The target is an OB-fold domain of the nucleic-acid-binding tRNA/helicase type from Desulfatibacillum, and the chain used here may be only one domain of a longer protein. OB-folds are small beta-barrels that commonly bind single-stranded nucleic acids.

Target: MEPEVWEKGCMESDRIRWCEDGRYVKACGRVIIIHTPPTKSGKRVMFITLEDARGLFDVTVFENVSKRCAKIVLSQTVLVVEGVVNRFGLRGVSILARNIRASRRAND

The binder is a nanobody of 112 residues, numbered sequentially along the chain shown rather than by an antibody scheme.

Starting design: EVQLVESGGGLVQAGGSLRLSCVASGITIDDHFLAWYRQPPGNERDWVATIVGDVTFYADSVKGRFTVSRDNAKNTLYLQMNSLEPEDTATYYCWDYDEGIWGQGTLVTVSS

Folding the sequences together gives this model.
Amino acid sequence: MEPEVWEKGCMESDRIRWCEDGRYVKACGRVIIIHTPPTKSGKRVMFITLEDARGLFDVTVFENVSKRCAKIVLSQTVLVVEGVVNRFGLRGVSILARNIRASRRAND
Amino acid sequence: EVQLVESGGGLVQAGGSLRLSCVASGITIDDHFLAWYRQPPGNERDWVATIVGDVTFYADSVKGRFTVSRDNAKNTLYLQMNSLEPEDTATYYCWDYDEGIWGQGTLVTVSS
């Protein structure tokens, strides 16, 4: 299934890269990497790399949200993410996820 | 009933300060994505600030002057506004992204 038919209203990854810090966005992509490194704070953070037709984008999931969405993230092929664009360092861009759900149009 | 209620608005001289409060009832906001917006007279509602956990975001026009914060024990979102300018005159609204609800608004008027 082509990415542009997964979910309406999603911002494409090459646009997310240019987004203003703090902008609320919706994005959709296929799960490529899930990473849960140890943190100095002890709080759990999940990092997800997703792929759409334009490339890759990164999602950061704080502990509160990961508790609600971990099963979906680990079991589903295509995710819809809503959240706030966070720009960090020189070129870092990630979506701070408010909500993550399975794409309605993905039949995997 | 789920509600957000803003308060703390009023008339203030340019250069002055105000602290706005947004008290939530019917929900707990401590893990929510929360924001302040403002609507100047005769204009559209503009984004002001967002808070996600401990991370804050600000519109360029308010950076360095406004501070968003929350007190989870009081179930309250705050906006500290310093060095106020006449162009800050607007009705200020709190917004809860998780619930999809607005508060009723509180009017801030900055004179001369």

In its modelled pose, the nanobody sits across strand residues Gly22, Arg23, Tyr24, Gly83 to Asn86 and Leu96 to Arg98 of the target, with the loop residues Glu20, Asp21 and Phe62 and the short helical stretch Asn64 and Val65 at the edges. Phe33 in CDR1 lies against target Val84, Leu96, Ala97 and Arg98. Phe57 in CDR2 covers Asp21, Gly22, Val84, Asn86 and Leu96. Trp47, a framework residue, rests on Gly22, while in CDR3 Tyr97 meets target Tyr24 and Asp98 meets target Arg98. Poses and rankings alike come from a structure prediction model, which judges each change by how sure it is of the interface; nothing here has been measured in a laboratory.

Trial 1 combines Phe33Ala in CDR1 with Val52Ile in CDR2. The pair is predicted to be severely damaging, so the starting design remains the best design so far. Phe33 covers Val84, Leu96, Ala97 and Arg98 of the target, whereas Val52 only grazes Val84. With both mutations, the model can no longer place the binder with confidence. Alanine is probably too small to replace the ring's contacts, though the pair doesn't separate the two effects.

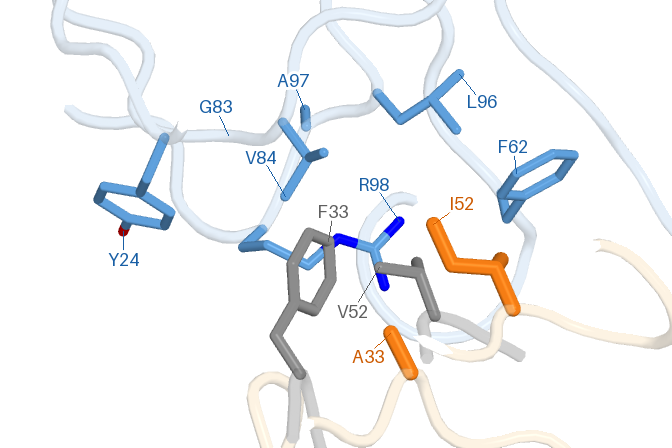
Close-up of Phe33Ala and Val52Ile, with the old side chains in gray, the new ones in orange and target residues, including Val84, Leu96 and Arg98, in blue. These views use one predicted model apiece and draw its polar contacts as dashes; the text counts only contacts that most of the models share.

Trial 2 pairs Phe33Glu with Phe57Tyr, touching CDR1 and CDR2 together. The double mutant ranks far worse, and the starting design is kept. Both phenylalanines rest on the target's strands, Phe57 reaching Asp21, Gly22, Val84, Asn86 and Leu96. The placement becomes uncertain once both are changed. A charged glutamate in place of a ring that touches Val84 and Leu96 is a likely contributor, but the share due to Tyr57 is unknown.

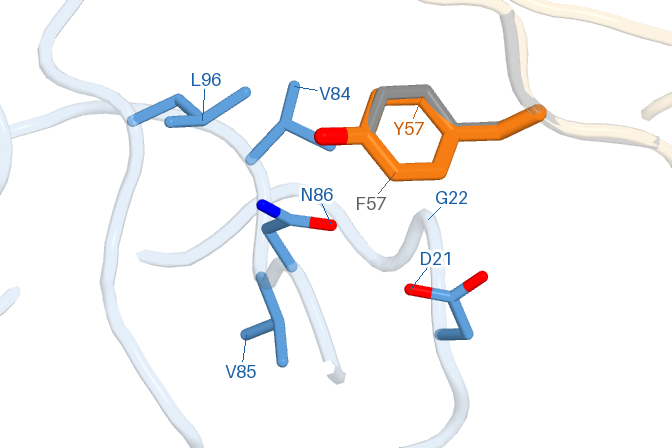
Close-up of Phe57Tyr, laid onto the earlier design's pose, with target residues including Asp21, Gly22, Val84 and Leu96.

Trial 3 makes a single mutation, Phe33Trp. It comes out ahead in the prediction and becomes the best design so far. Trp33 keeps the old contacts with target Val84, Leu96, Ala97 and Arg98 and adds Gly83. Elsewhere, Trp47 now also touches Arg23, and Asp60 makes a backbone hydrogen bond to Glu20; in exchange, Phe57 loses Leu96 and Asp98 loses Arg98. The larger aromatic surface plausibly accounts for the gain, as this mutation stands alone.

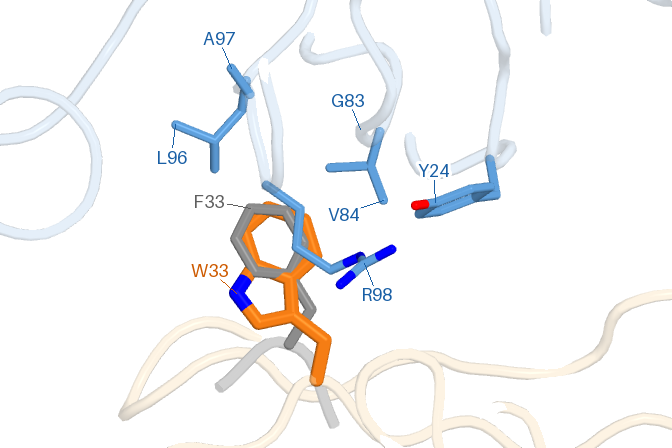
Close-up of Phe33Trp, with target residues including Gly83, Val84, Leu96 and Arg98.

Trial 4 changes two CDR2 residues, Gly53Glu and Thr56Pro. This version falls far behind in the prediction, so the Trp33 design stands. Neither Gly53 nor Thr56 has a steady contact with the target, so no lost contact explains the result. Proline restricts the backbone, which may disturb the loop that carries Phe57, but the trial can't tell that apart from an effect of Glu53.

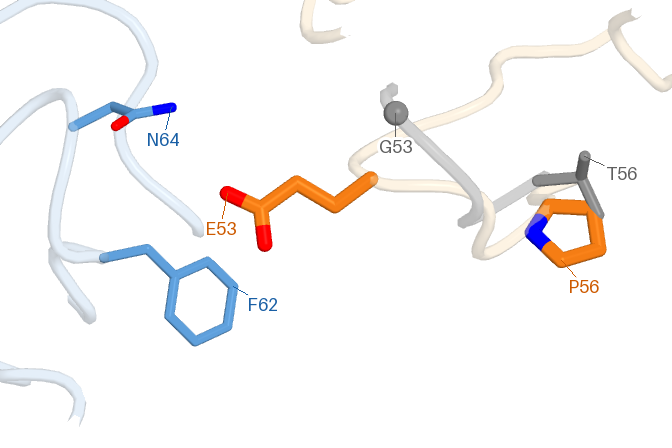
Close-up of Gly53Glu and Thr56Pro, with target residues Phe62 and Asn64.

Trial 5 replaces one CDR2 residue, Phe57Ser. The model considers it much less likely to bind, and the mutation is dropped. In the best design so far, Phe57 lies on target Asp21, Gly22 and Val84; with serine there, no confident placement remains. Serine is small and polar, so it probably can't supply the broad nonpolar contact of the ring. Being a single mutation, this ties the loss directly to position 57.

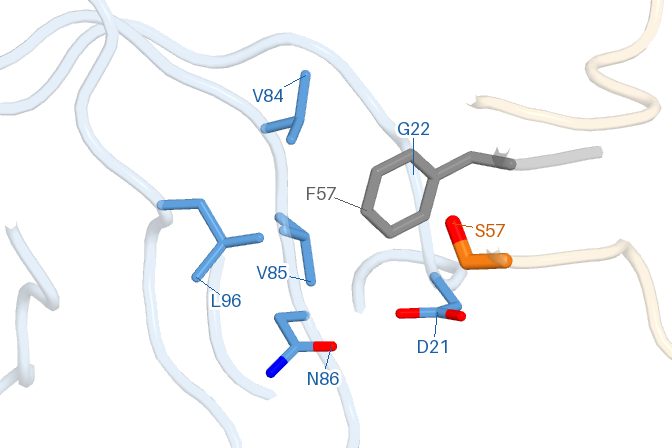
Close-up of Phe57Ser, with target residues including Asp21, Gly22 and Val84.

Trial 6 joins Asp31Arg in CDR1 to Val55Ile in CDR2. The pair ranks worse, though not drastically so, and isn't carried forward. Residue 31 has no steady target contact before or after the change. Ile55 reaches just far enough to graze target Phe62 and Leu96, which Val55 doesn't do reliably. The contacts therefore offer no explanation for the decline.

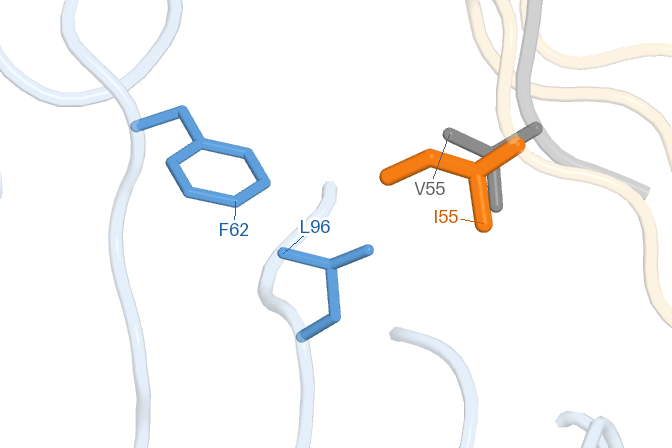
Close-up of Val55Ile, with target residues Phe62 and Leu96.

Trial 7 keeps Asp31Arg but pairs it with Val52Ala in CDR2. The combination is predicted to be advantageous, and both mutations enter the best design so far. Neither Arg31 nor Ala52 holds a steady contact with the target. The visible difference is indirect: Phe57 regains its contact with target Leu96. A smaller residue at 52 might let the loop settle differently, but the two mutations share the credit.

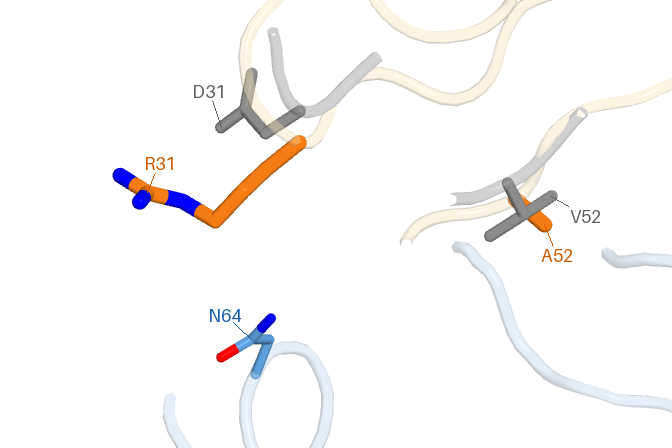
Close-up of Asp31Arg and Val52Ala, with target residue Asn64.

Trial 8 changes Arg31Asn in CDR1 and Tyr97Arg in CDR3. Together they are predicted to be heavily damaging, and the best design so far is unchanged. Tyr97 rests on target Tyr24 and Arg98, while Arg31 has no steady contact to lose. Putting a positive charge at 97, close to the positive Arg98, probably causes repulsion as well as loss of the aromatic ring. Asn31 could still contribute.

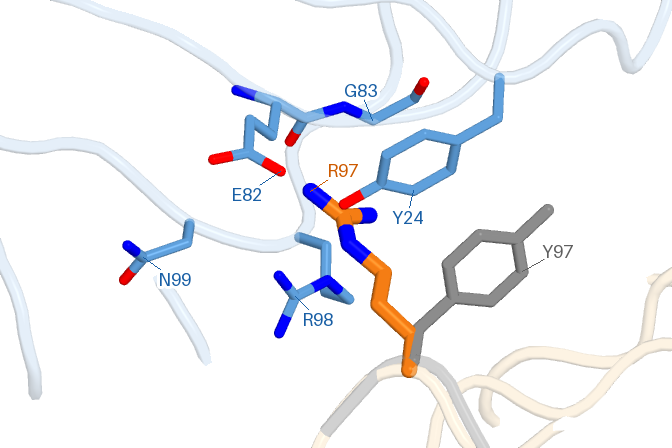
Close-up of Tyr97Arg, laid onto the earlier design's pose, with target residues including Tyr24 and Arg98.

Trial 9 combines Phe57Leu in CDR2 with Asp98Gly in CDR3. This double mutant ranks far worse and is set aside. Before the change, Phe57 spans Asp21, Gly22, Val84, Asn86 and Leu96, and binder Asp98 forms a salt bridge with target Arg98. Glycine has no side chain with which to keep that ionic pair, and leucine lacks the aromatic ring, so either substitution could be at fault.

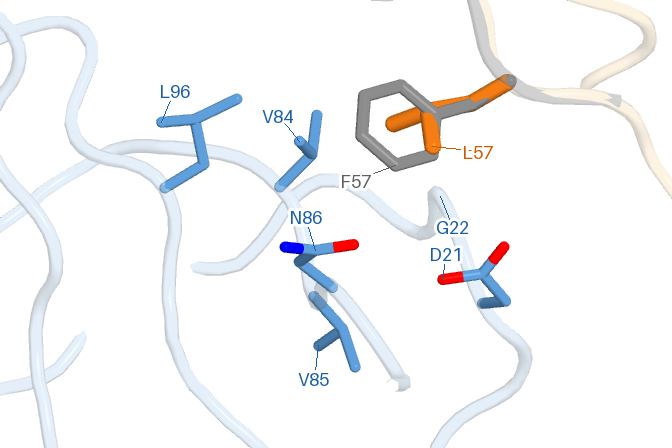
Close-up of Phe57Leu, laid onto the earlier design's pose, with target residues including Asp21, Gly22, Val84 and Leu96.

Trial 10 alters neighbors in CDR2, Phe57Trp and Tyr58Phe. Far from helping, the pair drops well behind in the prediction, and Phe57 and Tyr58 are retained. Tyr58 makes only marginal contact with target Glu20 and Asp21, whereas Phe57 has its full set of neighbors. Tryptophan is still aromatic but bulkier, so it may not fit the space phenylalanine occupies. The accompanying change at 58 keeps that reading tentative.

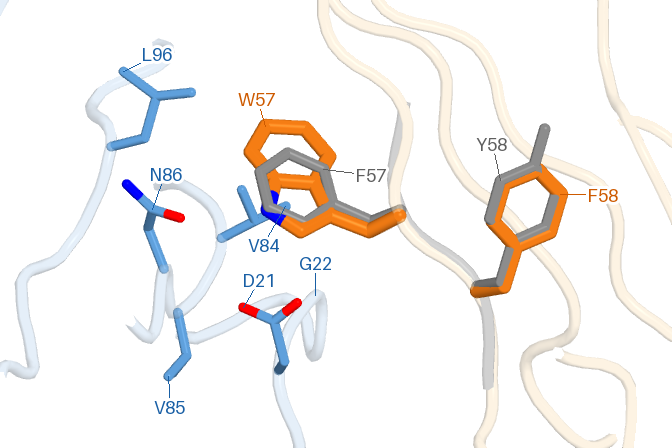
Close-up of Phe57Trp and Tyr58Phe, laid onto the earlier design's pose, with target residues including Asp21, Gly22, Val84 and Leu96.

Trial 11 turns to adjacent CDR3 residues with Tyr97His and Asp98Lys. By the model, the result is much less likely to bind, and neither mutation is kept. Tyr97 touches target Tyr24 and Arg98, and Asp98 supplies the negative partner for that same arginine. Lysine reverses the charge at 98, which should replace attraction with repulsion. How much His97 adds to the loss can't be read from the pair.

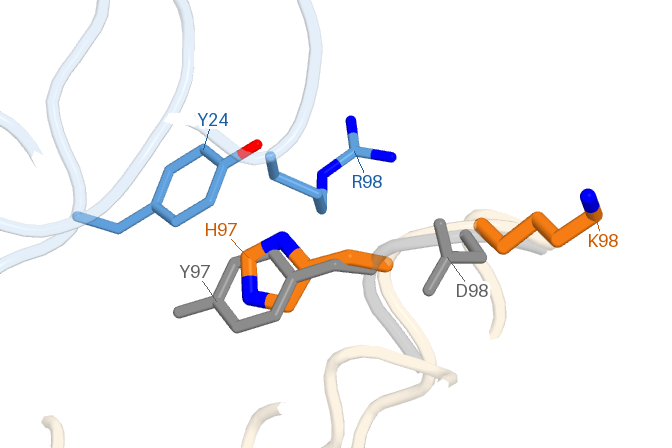
Close-up of Tyr97His and Asp98Lys, laid onto the earlier design's pose, with target residues Tyr24 and Arg98.

Trial 12 tests two conservative changes, Arg31Lys in CDR1 and Tyr97Phe in CDR3. Even so, the pair is predicted to be highly damaging, and the best design so far holds its place. Lys31 preserves the positive charge, and Phe97 preserves the ring but loses the tyrosine hydroxyl. Tyr97's known contacts, with target Tyr24 and Arg98, don't show why either small change should matter so much.

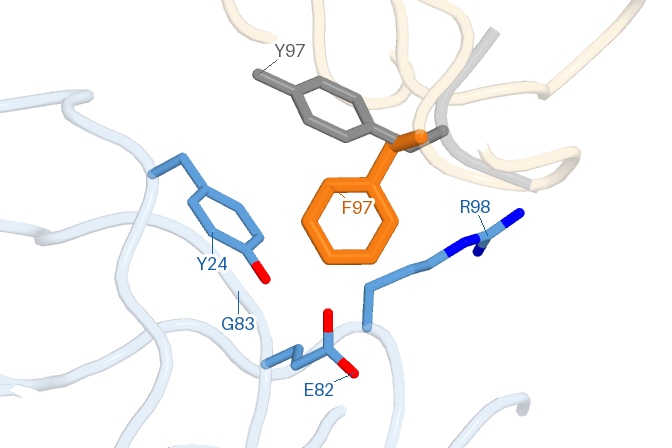
Close-up of Tyr97Phe, with target residues including Tyr24 and Arg98.

Trial 13 brings together Gly53Glu and Val55Ile, both in CDR2. The pair ranks better and becomes part of the best design so far. Glycine at 53 has no steady contact, but Glu53 hydrogen-bonds to target Asn64 and lies against it. Val55 only brushes target Phe62, while Ile55 makes a firmer contact there. A polar side chain facing asparagine and a larger nonpolar one facing phenylalanine both make chemical sense, though the gain belongs to the pair.

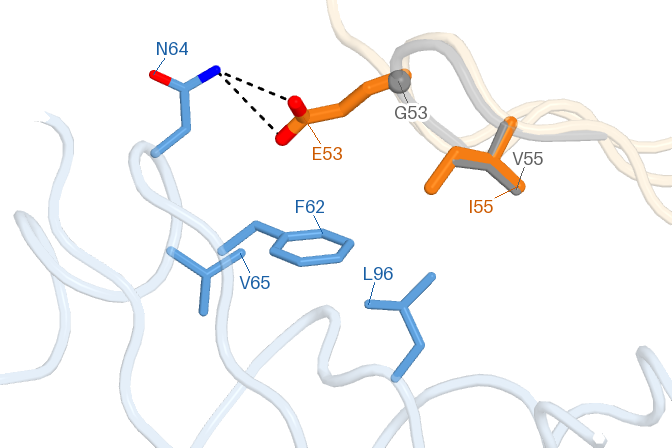
Close-up of Gly53Glu and Val55Ile, with target residues including Phe62 and Asn64.

Trial 14 sets Arg31Lys in CDR1 beside Asp98Arg in CDR3. The prediction puts this version far behind, and the Glu53 and Ile55 design remains in front. Arg31 makes slight contact with target Asn64, but Asp98 holds the salt bridge to target Arg98. An arginine at binder position 98 would set two positive charges against each other, a probable source of trouble. Lys31 is an untested share of the loss.

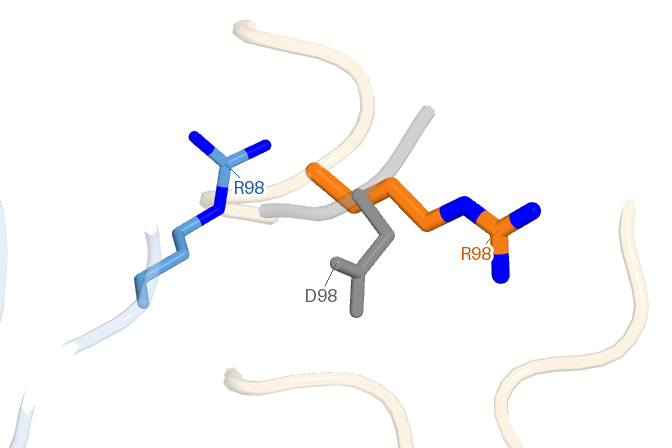
Close-up of Asp98Arg, with target residue Arg98.

Trial 15 makes Trp33Ala in CDR1 and Phe57Leu in CDR2. The double mutant is predicted to be profoundly damaging, and both aromatic residues stay. Trp33 covers Gly83, Val84, Leu96, Ala97 and Arg98 of the target; Phe57 covers Asp21, Gly22, Val84, Asn86 and Leu96. Replacing two large rings with smaller side chains likely strips away much of the nonpolar contact, without showing which loss weighs more.

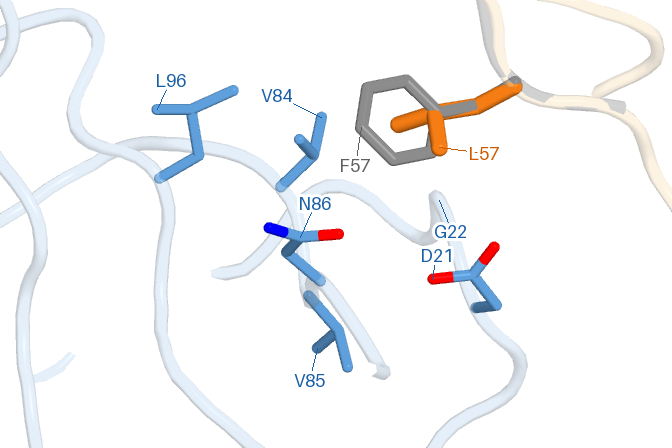
Close-up of Phe57Leu, laid onto the earlier design's pose, with target residues including Asp21, Gly22, Val84 and Leu96.

Trial 16 pairs Phe57Leu with Tyr97Ala, in CDR2 and CDR3. It too ranks far worse, leaving the best design so far as it was. The mutations remove the ring that spans Gly22, Val84 and Leu96 and the one that meets target Tyr24 and Arg98. Alanine is too small to replace tyrosine's contact surface, a reasonable partial explanation, but Leu57 is changed at the same time.

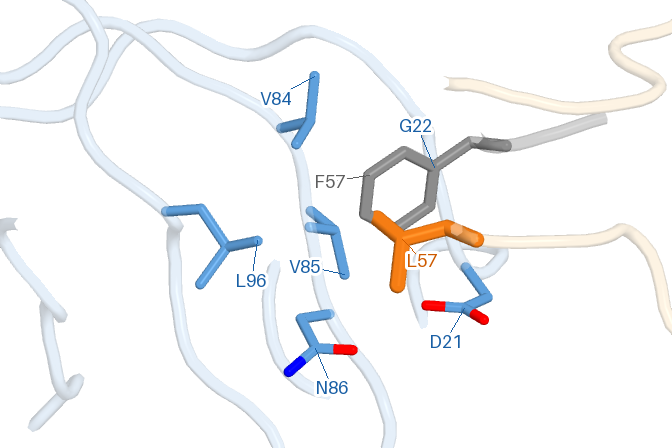
Close-up of Phe57Leu, with target residues including Asp21, Gly22, Val84 and Leu96.

The best design overall is therefore the one from trial 13. It carries Asp31Arg, Phe33Trp, Val52Ala, Gly53Glu and Val55Ile, and it ranks far better than the starting design, with a confidently predicted interface.

Final design: EVQLVESGGGLVQAGGSLRLSCVASGITIDRHWLAWYRQPPGNERDWVATIAEDITFYADSVKGRFTVSRDNAKNTLYLQMNSLEPEDTATYYCWDYDEGIWGQGTLVTVSS

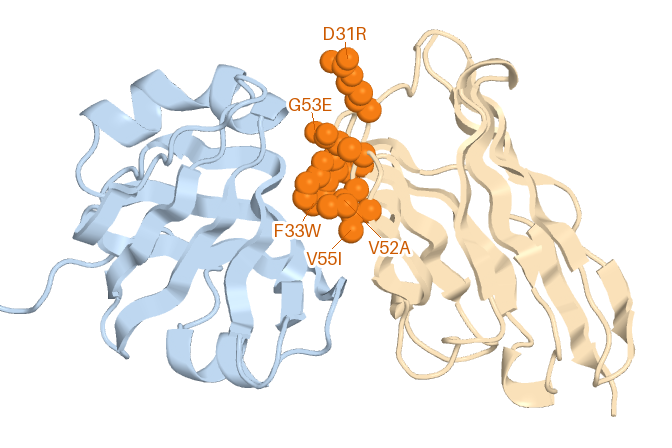
The whole final complex, with the target in pale blue, the binder in pale orange and the side chains that differ from the start as orange spheres.

What this target wants, as far as the predictions go, is a nanobody that lays aromatic side chains over its strands and matches charge at the edges. Position 33 favors a large aromatic residue: tryptophan outranks phenylalanine on its own, while alanine and glutamate appear only in failing pairs. Position 57 favors phenylalanine. Serine fails there alone; tyrosine, leucine and tryptophan fail only alongside other mutations, so the case against them is less certain.

In CDR3, the predictions favor keeping Tyr97 against Tyr24 and Arg98 of the target, and keeping a negative charge at 98 to pair with that arginine. Every substitution tried at either position ranks far worse, but always with a partner. Positive charge at 98 looks especially unwise, and the poor showing of Phe97 beside Lys31 remains unexplained.

Around the rim, Glu53 facing Asn64 and Ile55 facing Phe62 are favored together. Ile55 ranks worse when paired with Arg31 in an earlier background, and Glu53 fails beside Pro56, so proline at 56 is best avoided, with some doubt. Arg31 and Ala52 are favored as a pair, without direct contacts to explain why. Framework residues help as well: Asp46 forms a salt bridge with target Arg23, and Trp47 covers Gly22 and Arg23. Asp60 makes a backbone hydrogen bond to Glu20, though its own negative charge lies close to that glutamate. None of these three was varied, so their importance is inferred from the modelled contacts alone.